Q: The target, a bacterial DUF4286 family protein, sets hydrophobic side chains among charged ones, so a binder must cover the first without stranding the second. How does this minibinder approach that?

Target: MDLYHIWCNLEPGTSDVEFCAAVDAYLGALRAEGRIAGHRITRRKLGLGPRELGEFHVAIEVEDLAQLDRAFLEVSTRGGPIEALHRAVNQHARDLSFALYRDFPDAGRRRGGELF

Starting binder: SDEERRVARLKQFEAYDTELEAALENDGAKSPAYQAVVDKIKALYDQFAKEFPGLTMEYLLKAWVLDNEIEINGSLTEEQAEEYREASNEILSH

A model of the two together, with the target as the first chain:
């Protein structure tokens, strides 16, 4: 399982609740089509964290690079309902950054795999 | 098919990511072993970029290749730095 992380701030005047609803609609549609495995939306707590990271954080779960690639392709094929949802989210986000993480340790390196 | 080839390339990139990680841990980023894996990744990326140009995944992989260059060389050339910035902008347009 891989995690594609996005951080952003909201454009001034954007409703935080409405933004999160739009993100849920967008990522929910991708999940319904099998393009991602899941997502989670979080917000900075107590103002803690590196200042270059935005206030909002979205974690997108994908099985592998192939699923992530398909998710990217779905968004980029302009004219679908997914593109409209993506545009609705993207219009309200600024200061975007991303990171790609994967599950670790690998199965062959976990301490639990040493039993018996 | 194009999709089958693309998926096969992506699986190979995933294998190289693990190999690079092992080389880093066992031998270090300045080792010939680490450099050899970086060279494999770059060669595979060059092939991927010819076969599937302009995809968001291609920009993500380009950023990874350029990050590896920074780790080895400490910096990017002016041209590489522009490519890195452009790739990052394309990735973030989502």
């Amino acid at each position: 399982m891989d995690l594609y992380h996005i951080w952003c701030n909201l454009e001034p005047g954007t409703s935080d609740v409405e933004f999160c609803a739009a993100v849920d609609a967008y990522l929910g549609a991708l999940r319904a089509e099998g393009r991602i495995a899941g997502h989670r939306i979080t917000r900075r707590k107590l103002g803690l964290g590196p200042r270059e990271l935005g206030e909002f954080h979205v974690a997108i779960e994908v099985e592998d690079l192939a699923q992530l690639d398909r998710a990217f392709l779905e968004v980029s094929t302009r004219g679908g309902p997914i593109e409209a949802l993506h545009r609705a989210v993207n219009q309200h986000a600024r200061d975007l950054s991303f990171a790609l993480y994967r599950d670790f340790p690998d199965a062959g390196r976990r301490r639990g795999g040493e039993l018996f | 098919s194009d999709e089958e080839r693309r998926v096969a390339r992506l699986k190979q990139f995933e294998a190289y990511d693990t190999e690079l990680e092992a080389a880093l841990e066992n031998d270090g980023a300045k080792s010939p072993a680490y450099q050899a894996v970086v060279d494999k990744i770059k060669a595979l990326y060059d092939q991927f970029a010819k076969e599937f140009p302009g995809l968001t995944m291609e920009y993500l992989l380009k950023a990874w290749v350029l990050d590896n260059e920074i780790e080895i060389n400490g910096s990017l050339t002016e041209e590489q730095a522009e490519e890195y910035r452009e790739a990052s902008n394309e990735i973030l347009s989502h």

A: Its first helix meets the target's Leu65, Asp69 and Arg102, its third lies against Leu68 and Phe72, and its fourth rests on the strand carrying Phe98. Every structure and outcome here is predicted, not measured.

Q: What does the binder mutation T56F do?

A: The mutant ranks better and becomes the baseline. In the third helix, Thr56 packs only on the target's Phe72, while Phe56 also reaches Tyr4 and Leu68 and makes a backbone hydrogen bond to Ser76. The broad ring probably fills this hydrophobic patch better, although the binder's Met57 and Leu60 lose their packing on Phe72.

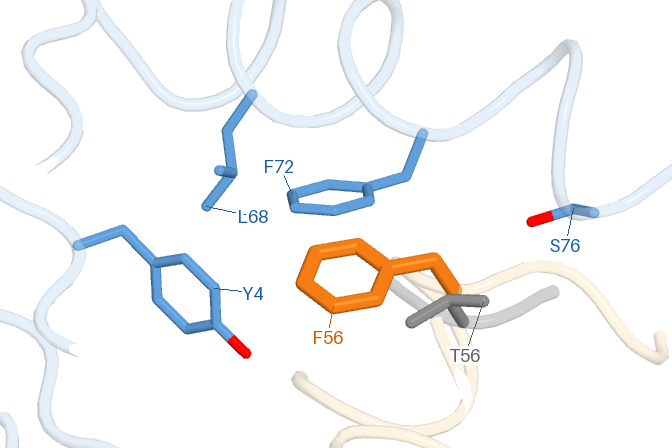
T56F beside Tyr4, Leu68, Phe72 and Ser76, with the old side chain gray, the new one orange and target residues blue. Only one of the repeated predictions is pictured each time, with dashes for its possible hydrogen bonds; some don't hold up in repeat predictions, and the text doesn't count them.

Q: And E14D+D17N+E21Q+M57Q?

A: It ranks far worse, with no reliable pose. In the baseline, Glu14 hydrogen-bonds to the backbone of the target's Leu65, Glu21 pairs with Arg102 and Arg110, and Met57 packs on Leu65, Leu68 and Asp69. Shortening the first, neutralizing the second or making the third polar could each hurt.

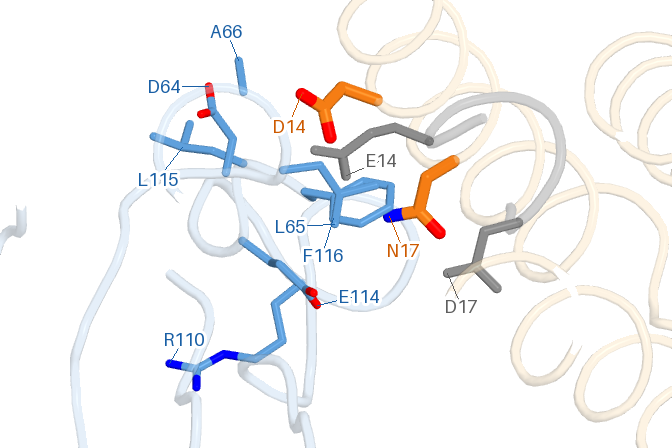
E14D and D17N, with the target's Asp64, Leu65 and Ala66.

Q: What about I91W, in the fourth helix?

A: That ranks worse. Trp91 packs on the target's Phe98 as isoleucine does, but the pose shifts and the binder's Leu92 loses contact with Ser97. The extra bulk seems to displace the binder without finding new partners.

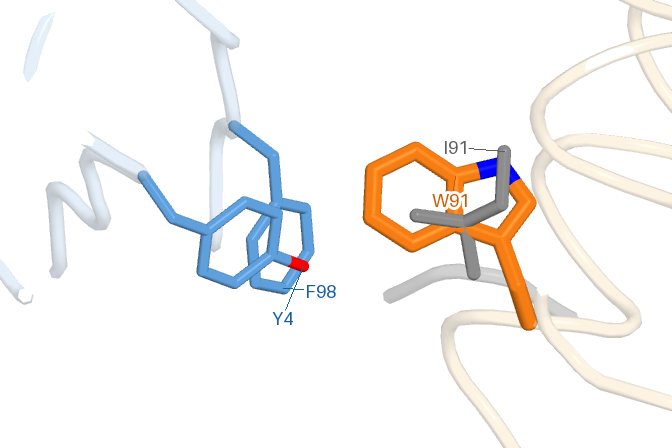
I91W with the target's Tyr4 and Phe98.

Q: How does E21F+L60S fare?

A: Far worse, and the binder cannot be placed confidently. Phenylalanine cannot replace Glu21's salt bridges to the target's arginines. Leu60 only grazes the target, but serine there might weaken the binder's own packing.

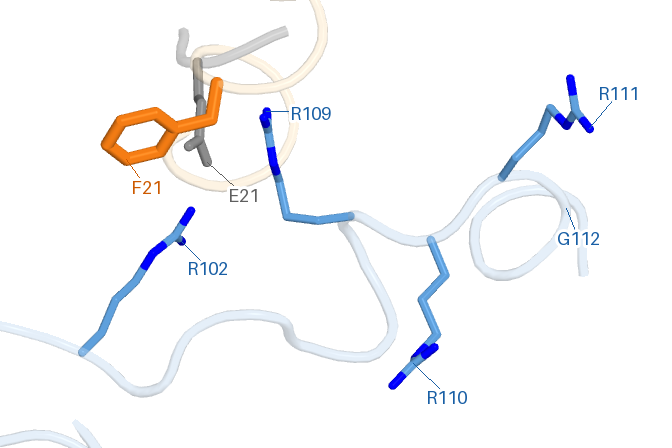
E21F with the target's Arg102, Arg109 and Arg110.

Q: Take E21W+W64N+Y84V+L92W.

A: This mutant ranks far worse. Trp21 merely brushes the target's Arg102, with both salt bridges gone. Trp92 keeps leucine's partners, and binder positions 64 and 84 have no steady contact before or after. The pose shifts, pulling Phe56 off the target's Leu68. Losing the charge is one plausible cause among several.

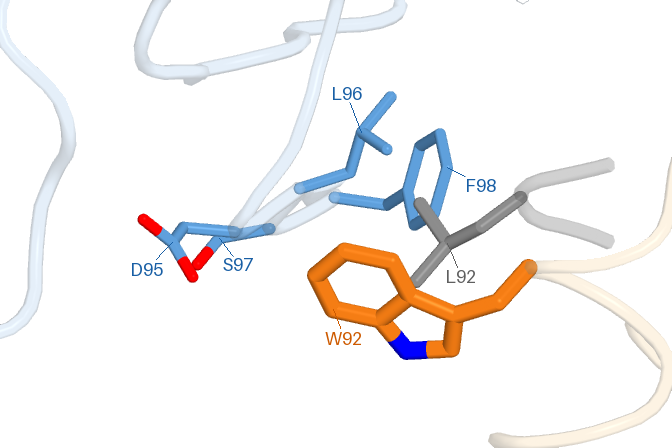
L92W with the target's Leu96, Ser97 and Phe98.

Q: What happens with E3R+V7D+T18S+H94M?

A: It ranks better, and all four mutations carry forward. The contacts do not explain why. In the first helix, Arg3 and Ser18 make no steady contact, and Asp7 sits near the target's like-charged Asp69. At the binder's tail, Met94 keeps histidine's packing on Phe72 and backbone hydrogen bond to His86, but loses Val75 and Ser76.

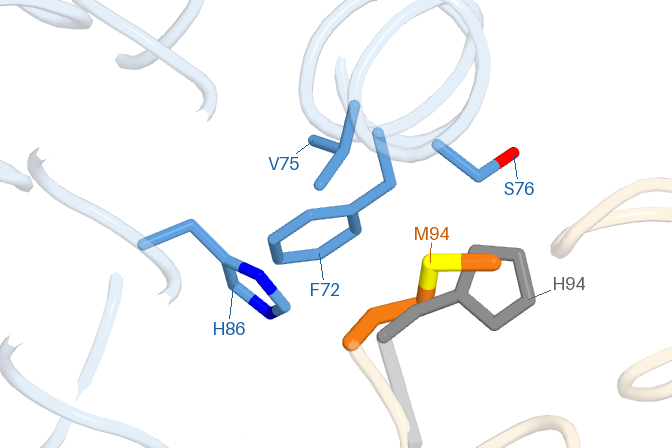
H94M with the target's Phe72, Val75, Ser76 and His86.

Q: And R6Y+S93N?

A: The ranking is far worse, with no trustworthy pose. The binder's Arg6 forms a salt bridge with the target's Asp69, which tyrosine cannot do. Ser93 only skims His86 and Asn90, so the arginine is the likelier loss.

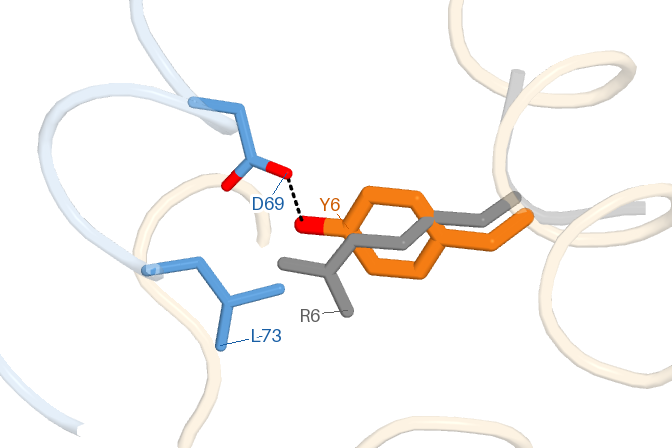
R6Y with the target's Asp69 and Leu73.

Q: What of R6G+D7S+F56G+M57F?

A: It ranks far worse, and its placement is uncertain. The glycines remove Arg6's salt bridge and Phe56's packing, and tend to destabilize helices. Met57 also becomes a rigid ring, so the blame cannot be divided.

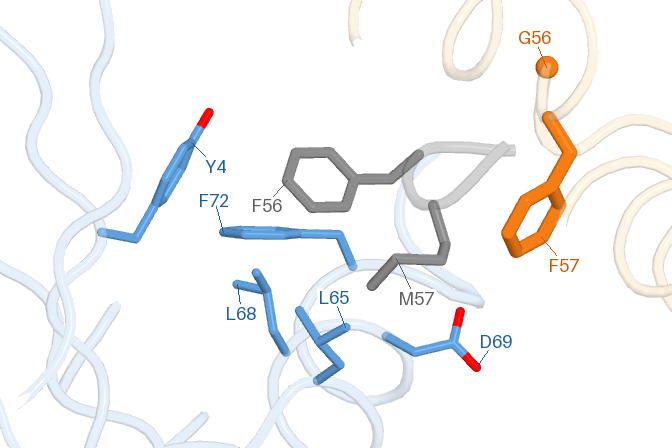
M57F and F56G, laid onto the baseline pose, with the target's Tyr4, Leu65, Leu68, Asp69 and Phe72.

Q: Where does F56T+W64Y land?

A: It comes out far worse, lacking a dependable pose. The binder's Trp64 has no steady target contact, while threonine at 56 misses the target's Tyr4 and Leu68 in the starting design. Losing the phenylalanine probably matters, though Tyr64 may contribute.

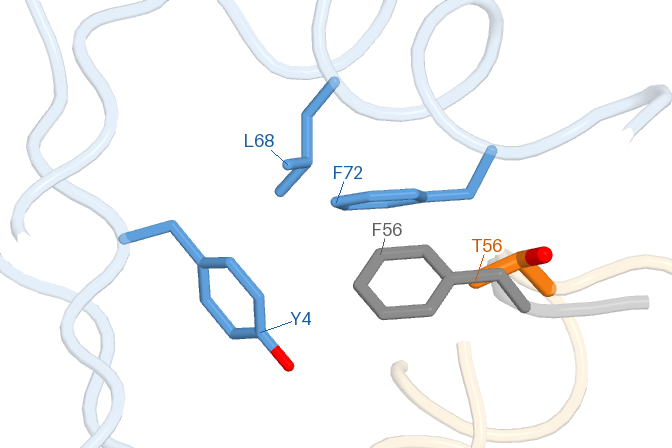
F56T, laid onto the baseline pose, with the target's Tyr4, Leu68 and Phe72.

Q: And L10M+E21Y+F56L+L92W?

A: This ranks far worse, and no convincing pose emerges. It alters four contact points together: Leu10 on the target's Leu65, Ala66 and Asp69, Glu21 on Arg102, Phe56 on its hydrophobic patch, and Leu92 on the strand. None can be singled out.

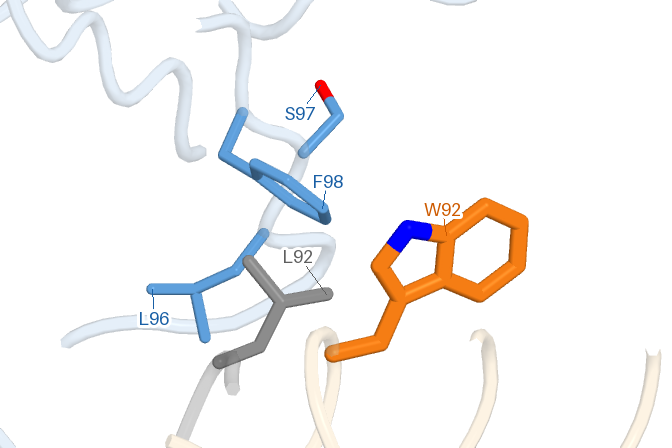
L92W with the target's Leu96, Ser97 and Phe98.

Q: What does L55P do?

A: The mutant ranks far worse, even though Pro55 packs on the target's Leu73, which leucine hardly reaches. The contacts leave this unexplained, but proline may constrain the loop leading into the third helix.

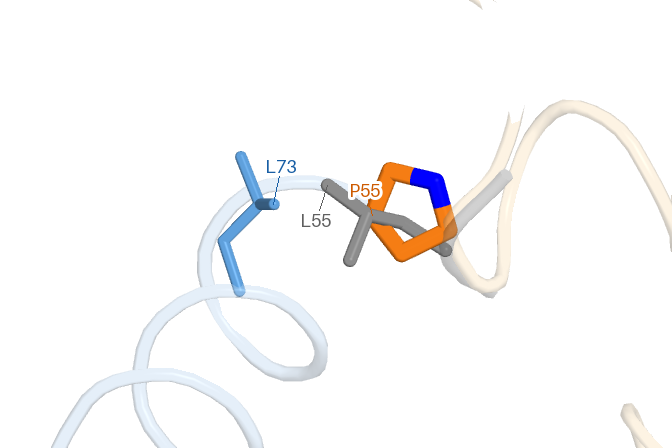
L55P with the target's Leu73.

Q: How about L55I+A63L?

A: It ranks better and is the new baseline. Ile55 grazes the target's Asp69 instead of Leu73, and Arg6 stops packing on Asp69 while keeping its salt bridge. In the third helix, Leu63 packs on the target's Phe98, where alanine has no steady contact. That hydrophobic gain is a plausible reason, though neither mutation is tested alone.

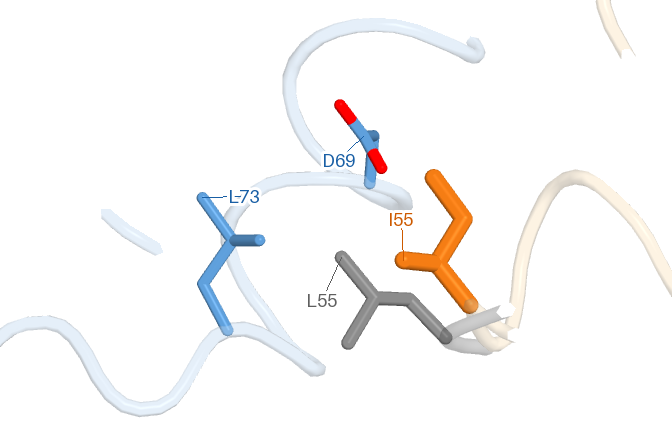
L55I with the target's Asp69 and Leu73.

Q: And F56L+I72A?

A: That pair ranks far worse. Leu56 keeps the target's Phe72 but loses Tyr4 and Leu68, and new packing of the binder's Leu60 on Phe98 apparently fails to compensate. Binder position 72 has no steady target contact either way.

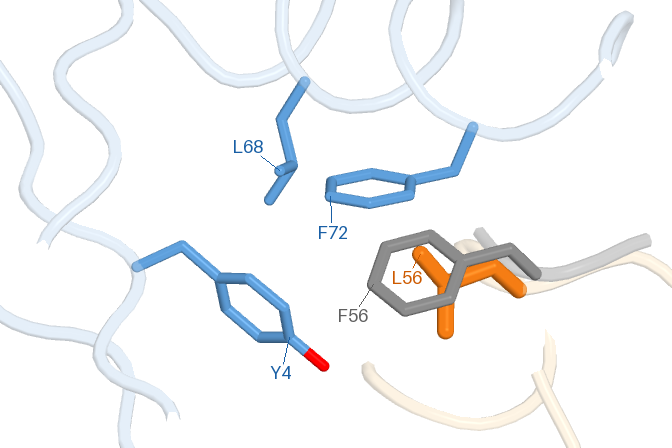
F56L with the target's Tyr4, Leu68 and Phe72.

Q: What comes of R3K+F56M?

A: A far worse ranking. In this baseline Arg3 forms a salt bridge with the target's Asp69, whereas Lys3 only brushes Arg70. Met56 holds Phe72 alone. Both losses may count, despite gains that include a salt bridge from the binder's Asp17 to Arg102.

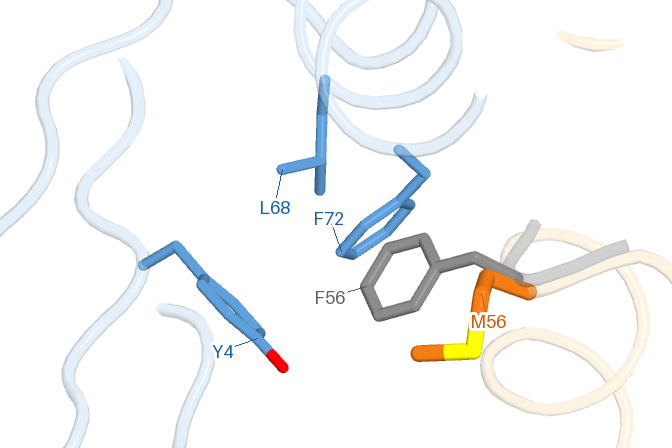
F56M with the target's Tyr4, Leu68 and Phe72.

Q: And F56L by itself?

A: It ranks worse. Leucine again loses the target's Tyr4 and Leu68, suggesting that the patch needs a ring's reach as well as hydrophobicity. The larger drop alongside I72A implies that the binder's Ile72 matters too, perhaps in supporting the fold.

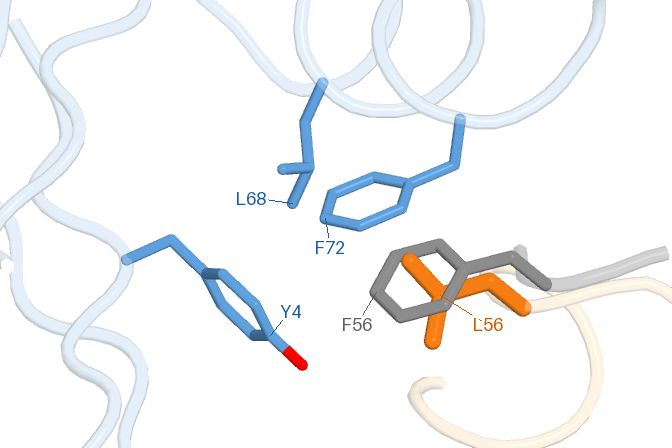
F56L with the target's Tyr4, Leu68 and Phe72.

Q: How does R6K+M57F rank?

A: Far worse, with no credible pose. Lysine keeps the charge but may not reach the target's Asp69 as Arg6 does. Phenylalanine may fit poorly where flexible Met57 lies among Leu65, Leu68 and Asp69. Either could be responsible.

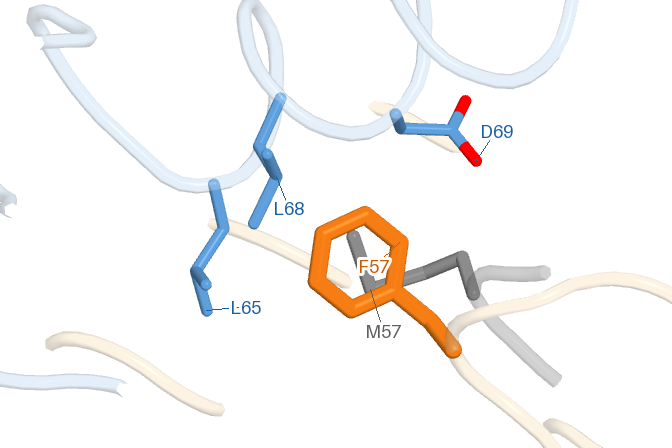
M57F with the target's Leu65, Leu68 and Asp69.

Q: Which design is best overall?

A: The one combining T56F, E3R+V7D+T18S+H94M and L55I+A63L. It ranks far better than the start, with a confidently predicted interface.

Final binder: SDRERRDARLKQFEAYDSELEAALENDGAKSPAYQAVVDKIKALYDQFAKEFPGIFMEYLLKLWVLDNEIEINGSLTEEQAEEYREASNEILSM

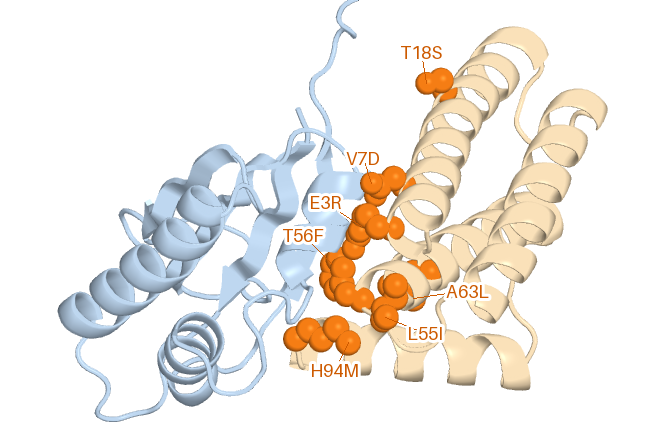
The final complex, with the target pale blue, the binder pale orange and side chains that differ from the start as orange spheres.

Q: What does this target want from a binder?

A: The predictions most clearly favor phenylalanine at binder position 56, spanning the target's Tyr4, Leu68 and Phe72. Around it they favor nonaromatic hydrophobic side chains: Leu10 and Met57 on the target's Leu65, Met94 on Phe72, and Leu63, Ile91 and Leu92 on Phe98. The polar contacts come from Arg3 and Arg6 pairing with the target's Asp69, Glu21 with Arg102, and Glu14 with the Leu65 backbone. Most of these preferences rest on grouped mutations and are less certain.

The predictions disfavor smaller side chains at binder position 56, proline at 55 and tryptophan at 91. Every mutant that replaces Arg6, Glu21 or Met57 also ranks far worse, though always with other mutations present.